The binder covers a mostly helical surface of its target, a Trigger factor C-terminal domain-containing protein from a Candidatus Moranbacteria bacterium. This surface has a hydrophobic patch bordered by charged side chains. The binder, a 93-residue minibinder, meets it with its first and third helices.

Target sequence: MNNVEEQKSADNIQEIIVKEFGFEDLTDESQKELIERMTESVIKRVLVDAYAKLSESNRKEFEEMMENIEEVEPDSIDGFLREKLTDYDGIIQEAVSDLKKHISESTSSKE

Starting binder: SRKKRLIRAAIFFFEAWTDFSLRAEALAGVSPEAAEAFAEEQVPRIDRLFERLQEALEEVEADEELDESDEREREFLRGLLESYRRFRRRRRR

A model of the two together, with the target as the first chain:
Amino acid sequence: MNNVEEQKSADNIQEIIVKEFGFEDLTDESQKELIERMTESVIKRVLVDAYAKLSESNRKEFEEMMENIEEVEPDSIDGFLREKLTDYDGIIQEAVSDLKKHISESTSSKE
Amino acid sequence: SRKKRLIRAAIFFFEAWTDFSLRAEALAGVSPEAAEAFAEEQVPRIDRLFERLQEALEEVEADEELDESDEREREFLRGLLESYRRFRRRRRR
């Protein structure tokens, strides 16, 4: 049973966002939509950062997957990046952390 | 409701601002001229979305019945607005 490996990257990223921003109590439908949009934004950053770390040949394969995204199973992109990049989870964590640092530094400003 | 208006304004601004930030950064790595043209095209729209979010947040924060369970959301939104203000200060001439 390898069902843990089939868990989608989007679900994992959303859990990280909820924990990092303290959004566990945001349960209403519009708040859930906000969280989903934040997750999508982080995914875009992860894809850009992962692409920058791929070899030339792996980039070409990745580009073909993205050009045919409608025909690609949702988990195939996540599986490809996990296979080709040993620090893929680190890329995910950094993308979430960068979003949080960027916003948090702005709100706290100087005291 | 004010809360629904706030969240919708937040979504529109967040999507525009973060997508712009990501794409502008990528463009700047290849062609600074292209990144600047992109900014000139997009910033006026993001300014309007910023103003809408700022107004919506002010309305919620002026309400005497603030929901404490939404404080994390408000903190996030204030940070989001300030990140854009910082970008605009750097870009201003």

No binder here has been made or tested; all structures and binding effects are predictions.

Binder helix 1 runs along the target from Asp28 to Val48. Helix 3 spans the target's Phe21, its loop carrying Phe23 and Leu26, and its helix carrying His102 and Ile103. Each design adds mutations to the running best, initially the starting binder.

## Design 1

The E75H+R86H variant's affinity for the target is estimated to be far lower than that of the running best. Both original residues, on helix 3, only graze the target: Glu75 at Thr107, and Arg86 at His102 and Ser106. The variant has no reliable modelled placement, and such light contacts do not explain why.

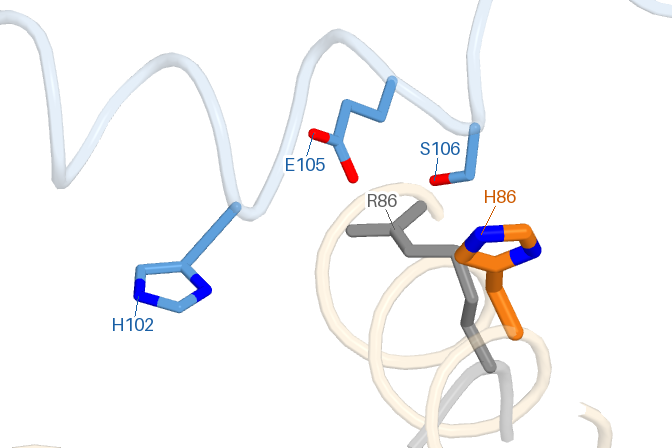
R86H beside target His102, Glu105 and Ser106, with the old side chain gray, the new one orange and target residues blue. Here and below, any dashes link polar atoms that lie close in one sampled model; only those that persist from model to model count as bonds in the text.

## Design 2

According to the prediction, I7T+F14I+E73V makes the binder much worse at holding the target, and its position becomes uncertain. Binder Ile7 originally lies against target Ser30, Gln31 and Leu34, Phe14 against Arg37, Met38, Ser41 and Leu99, and Glu73 against Leu26 and Gln31. Shrinking both hydrophobic side chains on helix 1 plausibly removes important packing.

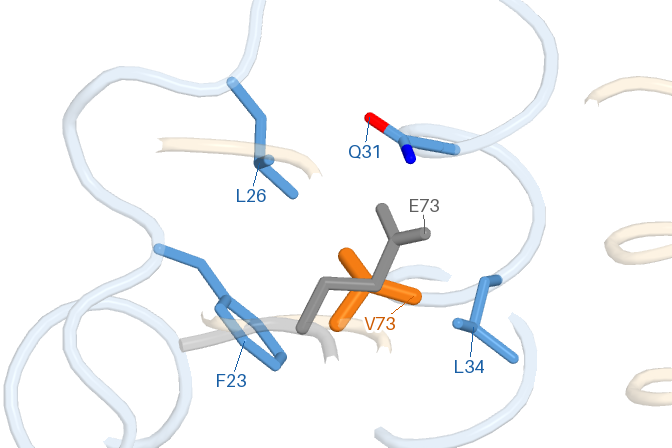
E73V near target Phe23, Leu26, Gln31 and Leu34.

## Design 3

Model output for E15D+T18S+E73V: improved binding to the target. Binder Asp15 keeps the salt bridge to target Arg37 while no longer sitting close to Glu40, which may ease repulsion. Ser18 gives up the hydrogen bond to target Ser41. Val73 trades a hydrogen bond to target Gln31 for packing against it, keeping Leu26. Binder Phe76 also gains target Leu34, while Lys3 and Ile7 lose some packing.

This becomes the running best. Since it includes E73V, the helix 1 mutations are the likelier trouble in design 2.

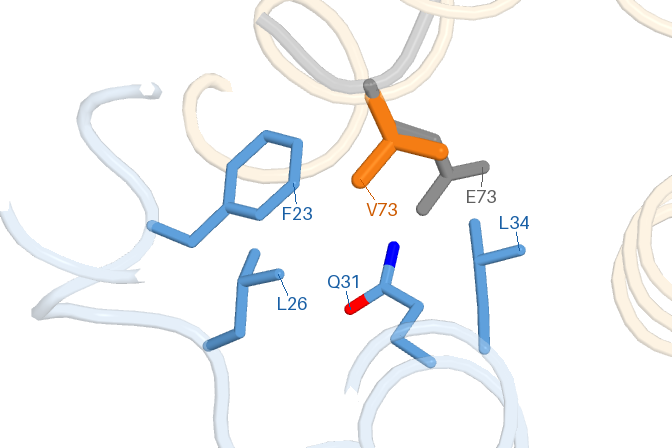
E73V among target Phe23, Leu26, Gln31 and Leu34.

## Design 4

The W17K+V73A variant's estimated affinity falls far below that of the running best, with no dependable docking. Alanine probably cannot fill valine's space against target Leu26 and Gln31. Binder Trp17 only brushes target His102, though replacing its large ring with a charge might disturb the binder's own fold.

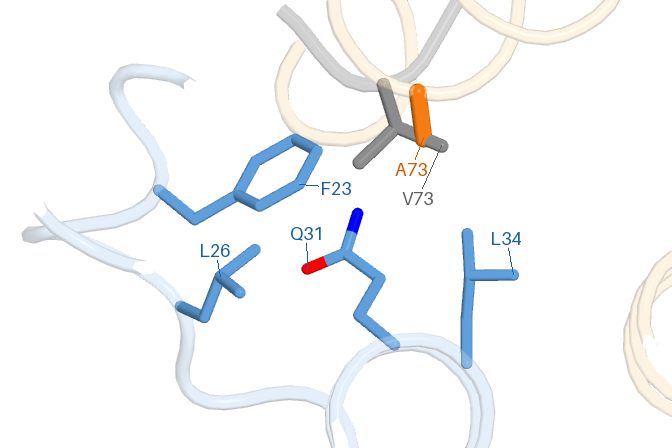
V73A facing target Phe23, Leu26, Gln31 and Leu34.

## Design 5

According to the prediction, L22R+S69T+F76L+R86N greatly weakens the binder's hold. Binder Leu22 packs against target Lys44, Arg45 and Val48; arginine loses that packing and brings a positive charge near Lys44. Leu76 keeps most of phenylalanine's hydrophobic partners but misses target Leu34. Positions 69 and 86 stay peripheral, and a new salt bridge from binder Arg90 to target Glu105 apparently cannot compensate.

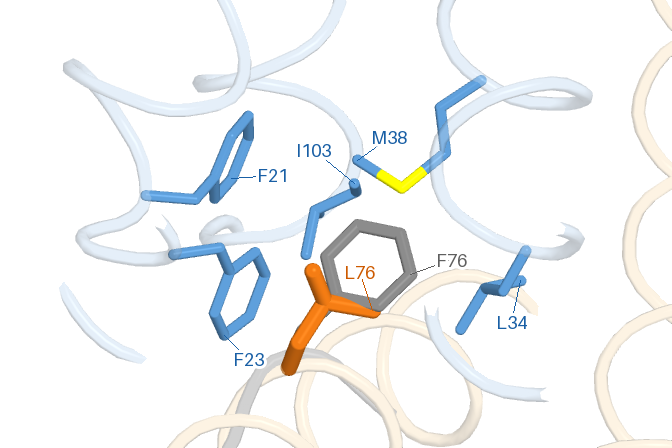
F76L amid target Phe21, Phe23, Leu34, Met38 and Ile103.

## Design 6

Model output for E25W+S83Q: impaired binding. Binder Trp25 reaches target Val48, Thr107 and Lys110, but sacrifices the salt bridge to Arg45. Gln83 loses serine's hydrogen bond to the backbone of target His102, and nearby Leu80 slips off target Ile103. Added bulk seems a poor exchange for well-placed polar partners.

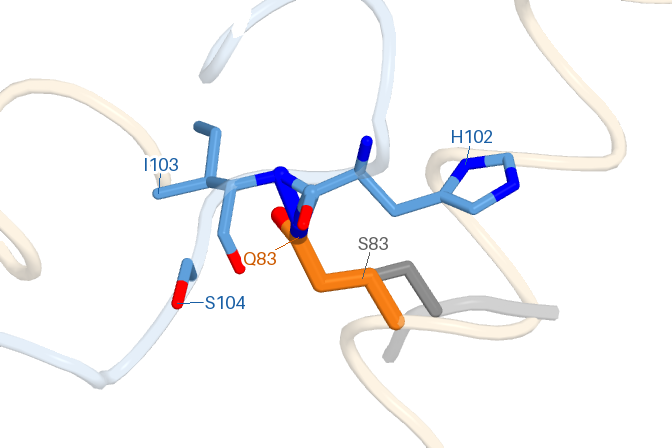
S83Q next to target His102, Ile103 and Ser104.

## Design 7

For D15N+F76I, affinity is estimated to be far lower than that of the running best, and no convincing complex emerges. Asparagine lacks the charge that pairs binder Asp15 with target Arg37. Isoleucine, shorter and branched near the backbone, probably cannot span the patch of target Phe21, Phe23, Leu34, Met38 and Ile103 as the ring does. Either could matter.

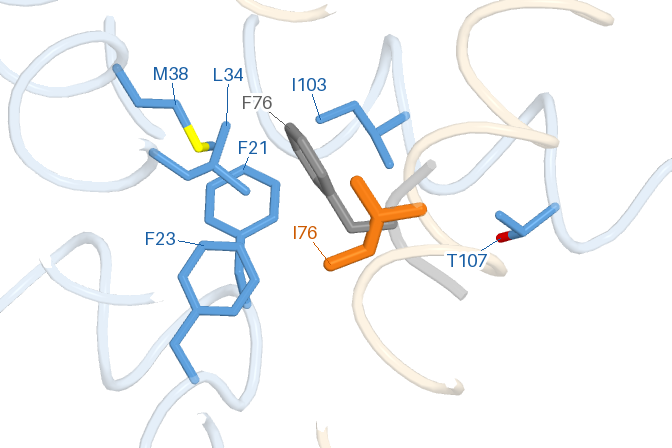
F76I with target Phe21, Phe23, Leu34, Met38 and Ile103.

## Design 8

The prediction is that I11R+S69G makes the binder worse at holding the target. Binder Arg11 forms a salt bridge with target Glu33 and still lies along Arg37, but loses isoleucine's contact with Leu34. Position 69 touches the target only lightly either way. The lost hydrophobic contact may be worth more than the new ion pair.

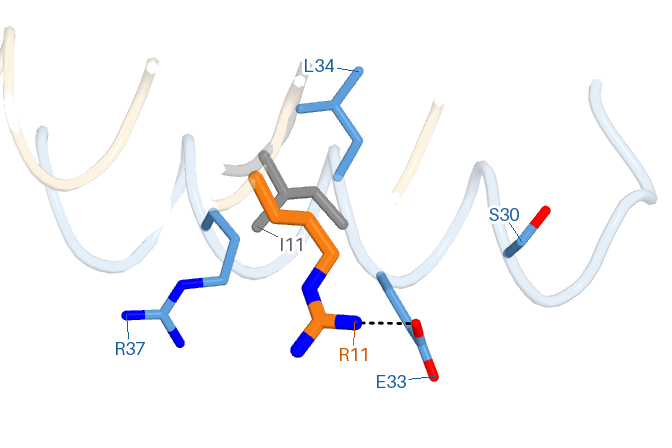
I11R beside target Ser30, Glu33, Leu34 and Arg37.

## Design 9

Model output for A24Y+I46L+E68P+S69G: improved binding. Binder positions 24, 46 and 68 make no lasting target contact before or after, and Gly69, like serine, just skims target Leu26. Elsewhere, binder Asp19 gains a salt bridge to target Lys44. Proline and glycine might reshape the start of helix 3, but the contacts leave the cause open.

All four mutations enter the running best. The presence of S69G here points toward I11R as the cost in design 8.

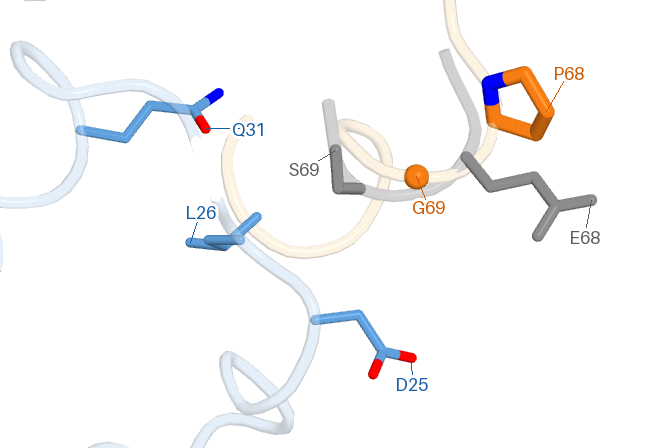
S69G and E68P near target Asp25, Leu26 and Gln31.

## Design 10

The V73L+F76T+R90Y variant is estimated to have much lower affinity than the running best, and cannot be placed with confidence. Binder Val73 packs against target Phe23 and Leu26 at this stage, while Arg90 merely grazes the target's tail. Putting small, polar threonine where Phe76 covers the hydrophobic patch is the likeliest cause, though it is not isolated.

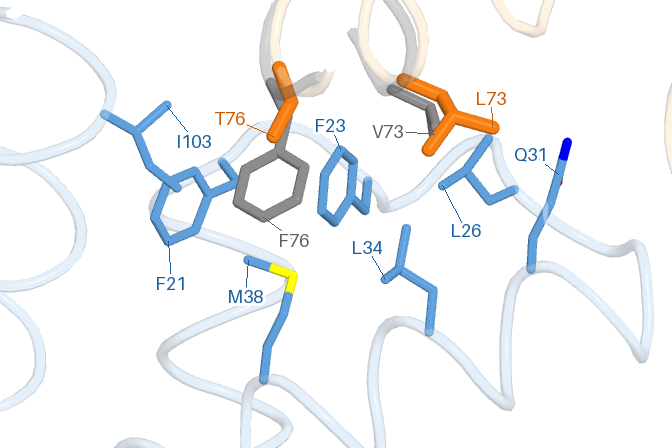
F76T and V73L facing target Phe21, Phe23, Leu26, Leu34, Met38 and Ile103.

## Design 11

According to the prediction, E25R+R72N+L80V leaves the binder far less able to hold the target. The charge reversal at binder position 25 turns attraction to target Arg45 into likely repulsion, despite a new salt bridge to Asp49. Binder Asp19 also loses target Lys44. Asn72 keeps target Phe23 and adds a hydrogen bond to the Gly22 backbone, while Val80 still meets Ile103, so suspicion falls mainly on the reversal.

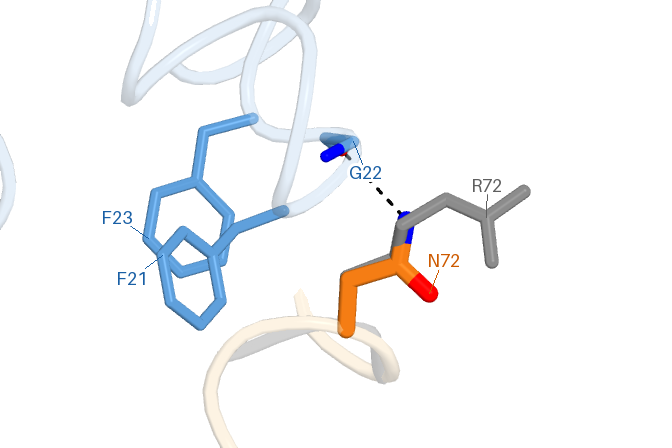
R72N beside target Phe21, Gly22 and Phe23.

## Design 12

Model output for K4E+S18T+V73I+R86E: impaired binding. Binder Thr18 restores the hydrogen bond to target Ser41, and Ile73 adds Gln31 to valine's contacts. However, Glu4 loses a faint touch on target Ser30, and Glu86 abandons arginine's hydrogen bond to the His102 backbone and its packing on Ser106. Glutamate cannot donate that bond, which may outweigh the gains.

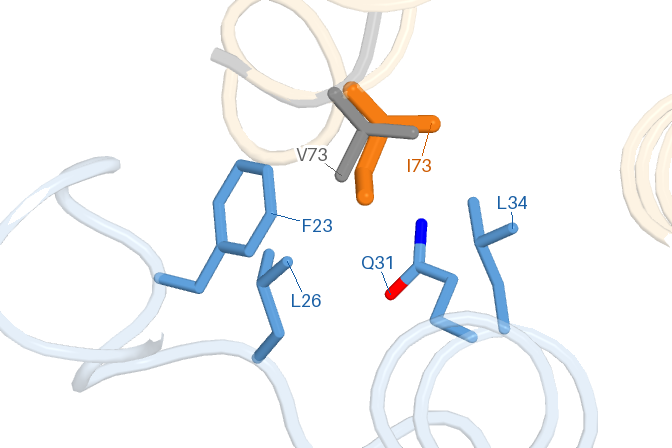
V73I near target Phe23, Leu26, Gln31 and Leu34.

## Design 13

The estimated affinity of R72L+F76L+L80V+R86K is far below that of the running best. Binder Leu72 and Val80 retain target Phe23 and Ile103 respectively, but Leu76 again falls short of Leu34. Lys86 loses the bond to the target's His102 backbone, which binder Ser83 takes up, and the Asp19 salt bridge disappears. Smaller side chains probably loosen helix 3 while touching much the same partners.

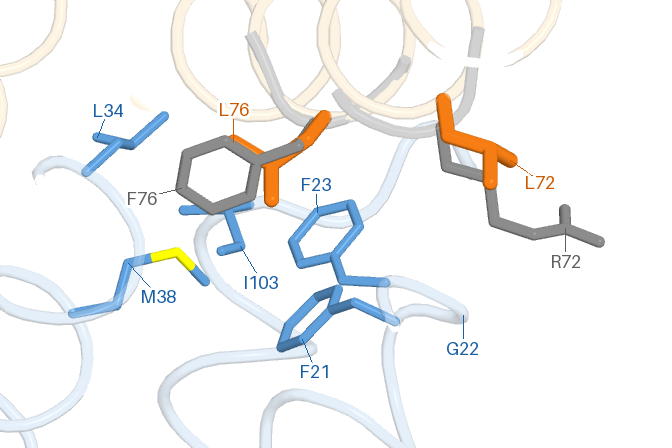
F76L and R72L with target Phe21, Gly22, Phe23, Leu34, Met38 and Ile103.

## Design 14

By the prediction, G79I+L80V makes the binder much worse at holding the target, leaving no trustworthy arrangement of the pair. Binder Gly79 sits just within reach of target Ile103, and Leu80 packs against it. Designs 11 and 13 still dock with Val80, so crowding by isoleucine at position 79 is a reasonable guess.

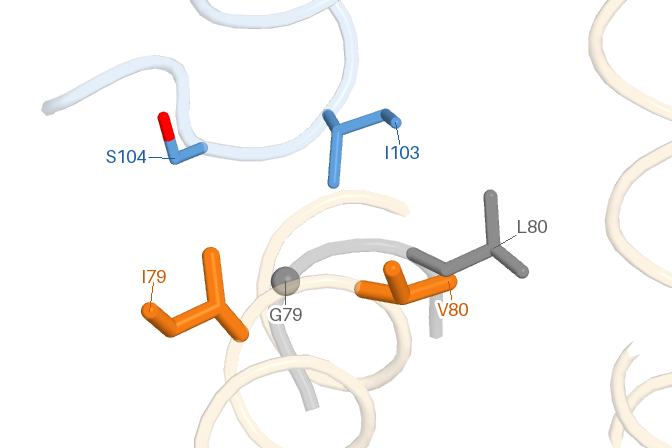
G79I and L80V beside target Ile103 and Ser104.

## Design 15

Model output for I7T+I11L: severely impaired binding. Binder Thr7 keeps target Ser30 but loses Gln31, while Leu11 retains Glu33, Leu34 and Arg37. So small a change in contacts hardly explains the drop. I7T also appears in design 2, hinting that this position needs a larger nonpolar side chain.

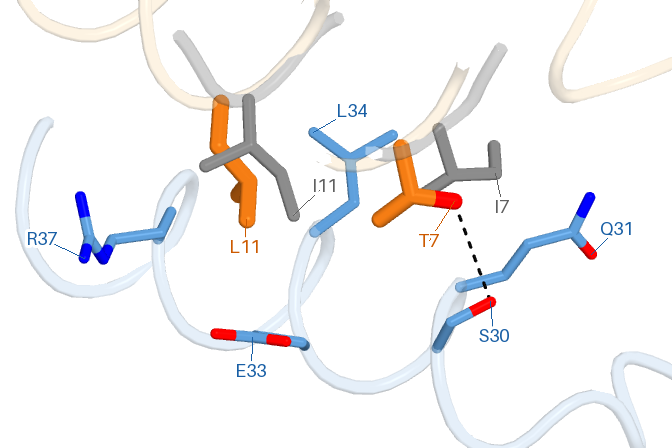
I11L and I7T along target Ser30, Gln31, Glu33, Leu34 and Arg37.

## Design 16

The K4S+R72L+F76L variant's affinity is estimated to be much lower than that of the running best. Binder position 4 still only brushes target Ser30. Leu72 loses arginine's packing on target Phe23, and Leu76 once more misses Leu34. That recurring gap suggests leucine is too small at position 76, although F76L never appears alone.

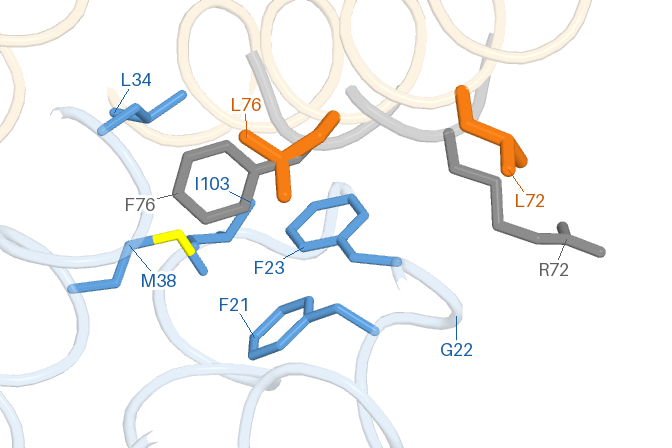
F76L and R72L facing target Phe21, Gly22, Phe23, Leu34, Met38 and Ile103.

## Design 17

According to the prediction, A26L+D67T makes the binder better at holding the target. Binder Leu26 reaches target Val48, where alanine makes no steady contact, plausibly extending the hydrophobic packing of helix 1. Loop position 67 stays off the interface. Binder Arg72 gains a salt bridge to target Asp25, while Asp19 loses its bridge to Lys44. Both mutations are kept.

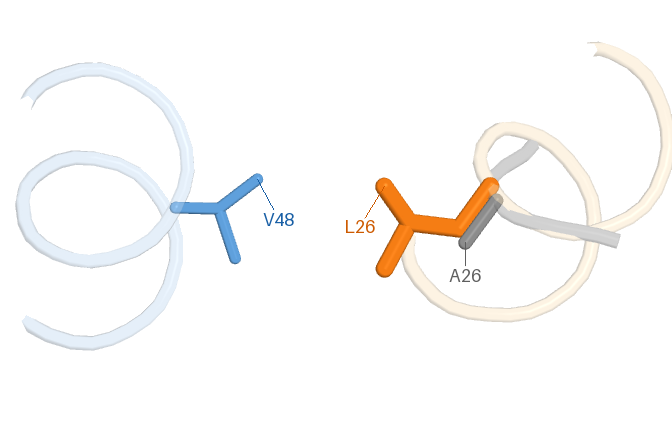
A26L beside target Val48.

## What the target wants

Design 17 is the best overall, combining E15D+T18S+E73V, A24Y+I46L+E68P+S69G and A26L+D67T. It is predicted to bind far better than the starting binder, with a confidently modelled interface.

Final binder: SRKKRLIRAAIFFFDAWSDFSLRYELLAGVSPEAAEAFAEEQVPRLDRLFERLQEALEEVEADEELTPGDERVREFLRGLLESYRRFRRRRRR

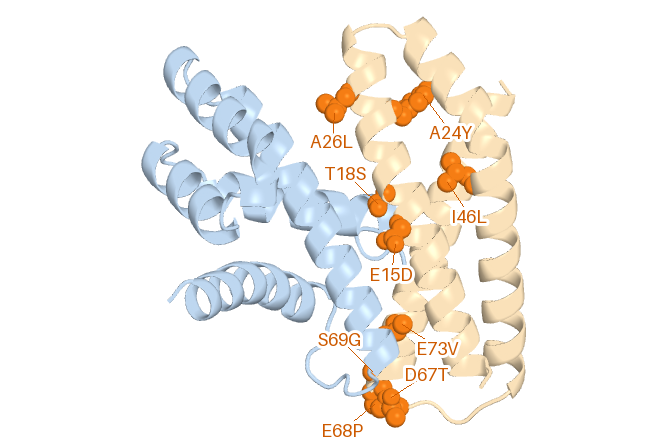
The final complex, with the target pale blue, the binder pale orange and side chains that differ from the start as orange spheres.

Because mutations come in groups, individual preferences are inferences. On binder helix 3, the predictions favor phenylalanine at 76 to cover target Phe21, Phe23, Leu34, Met38 and Ile103, flanked by valine at 73 and leucine at 80, with glycine leaving room at 79. On helix 1, they favor isoleucines at 7 and 11 and phenylalanine at 14 along the target's helix from Ser30 to Ser41, then leucines at 22 and 26 against its Val48.

Around this core, the predictions favor complementary charges: binder Asp15 and Glu25 opposite target Arg37 and Arg45, and binder Lys3, Arg72 and Arg86 opposite target Asp28, Asp25 and Glu105. Binder Ser83 and Arg86 suit the backbone of target His102. The changes to avoid are shrinking the hydrophobic anchors, placing positive charge beside target Lys44 or Arg45, and trading established nonpolar packing for a new salt bridge.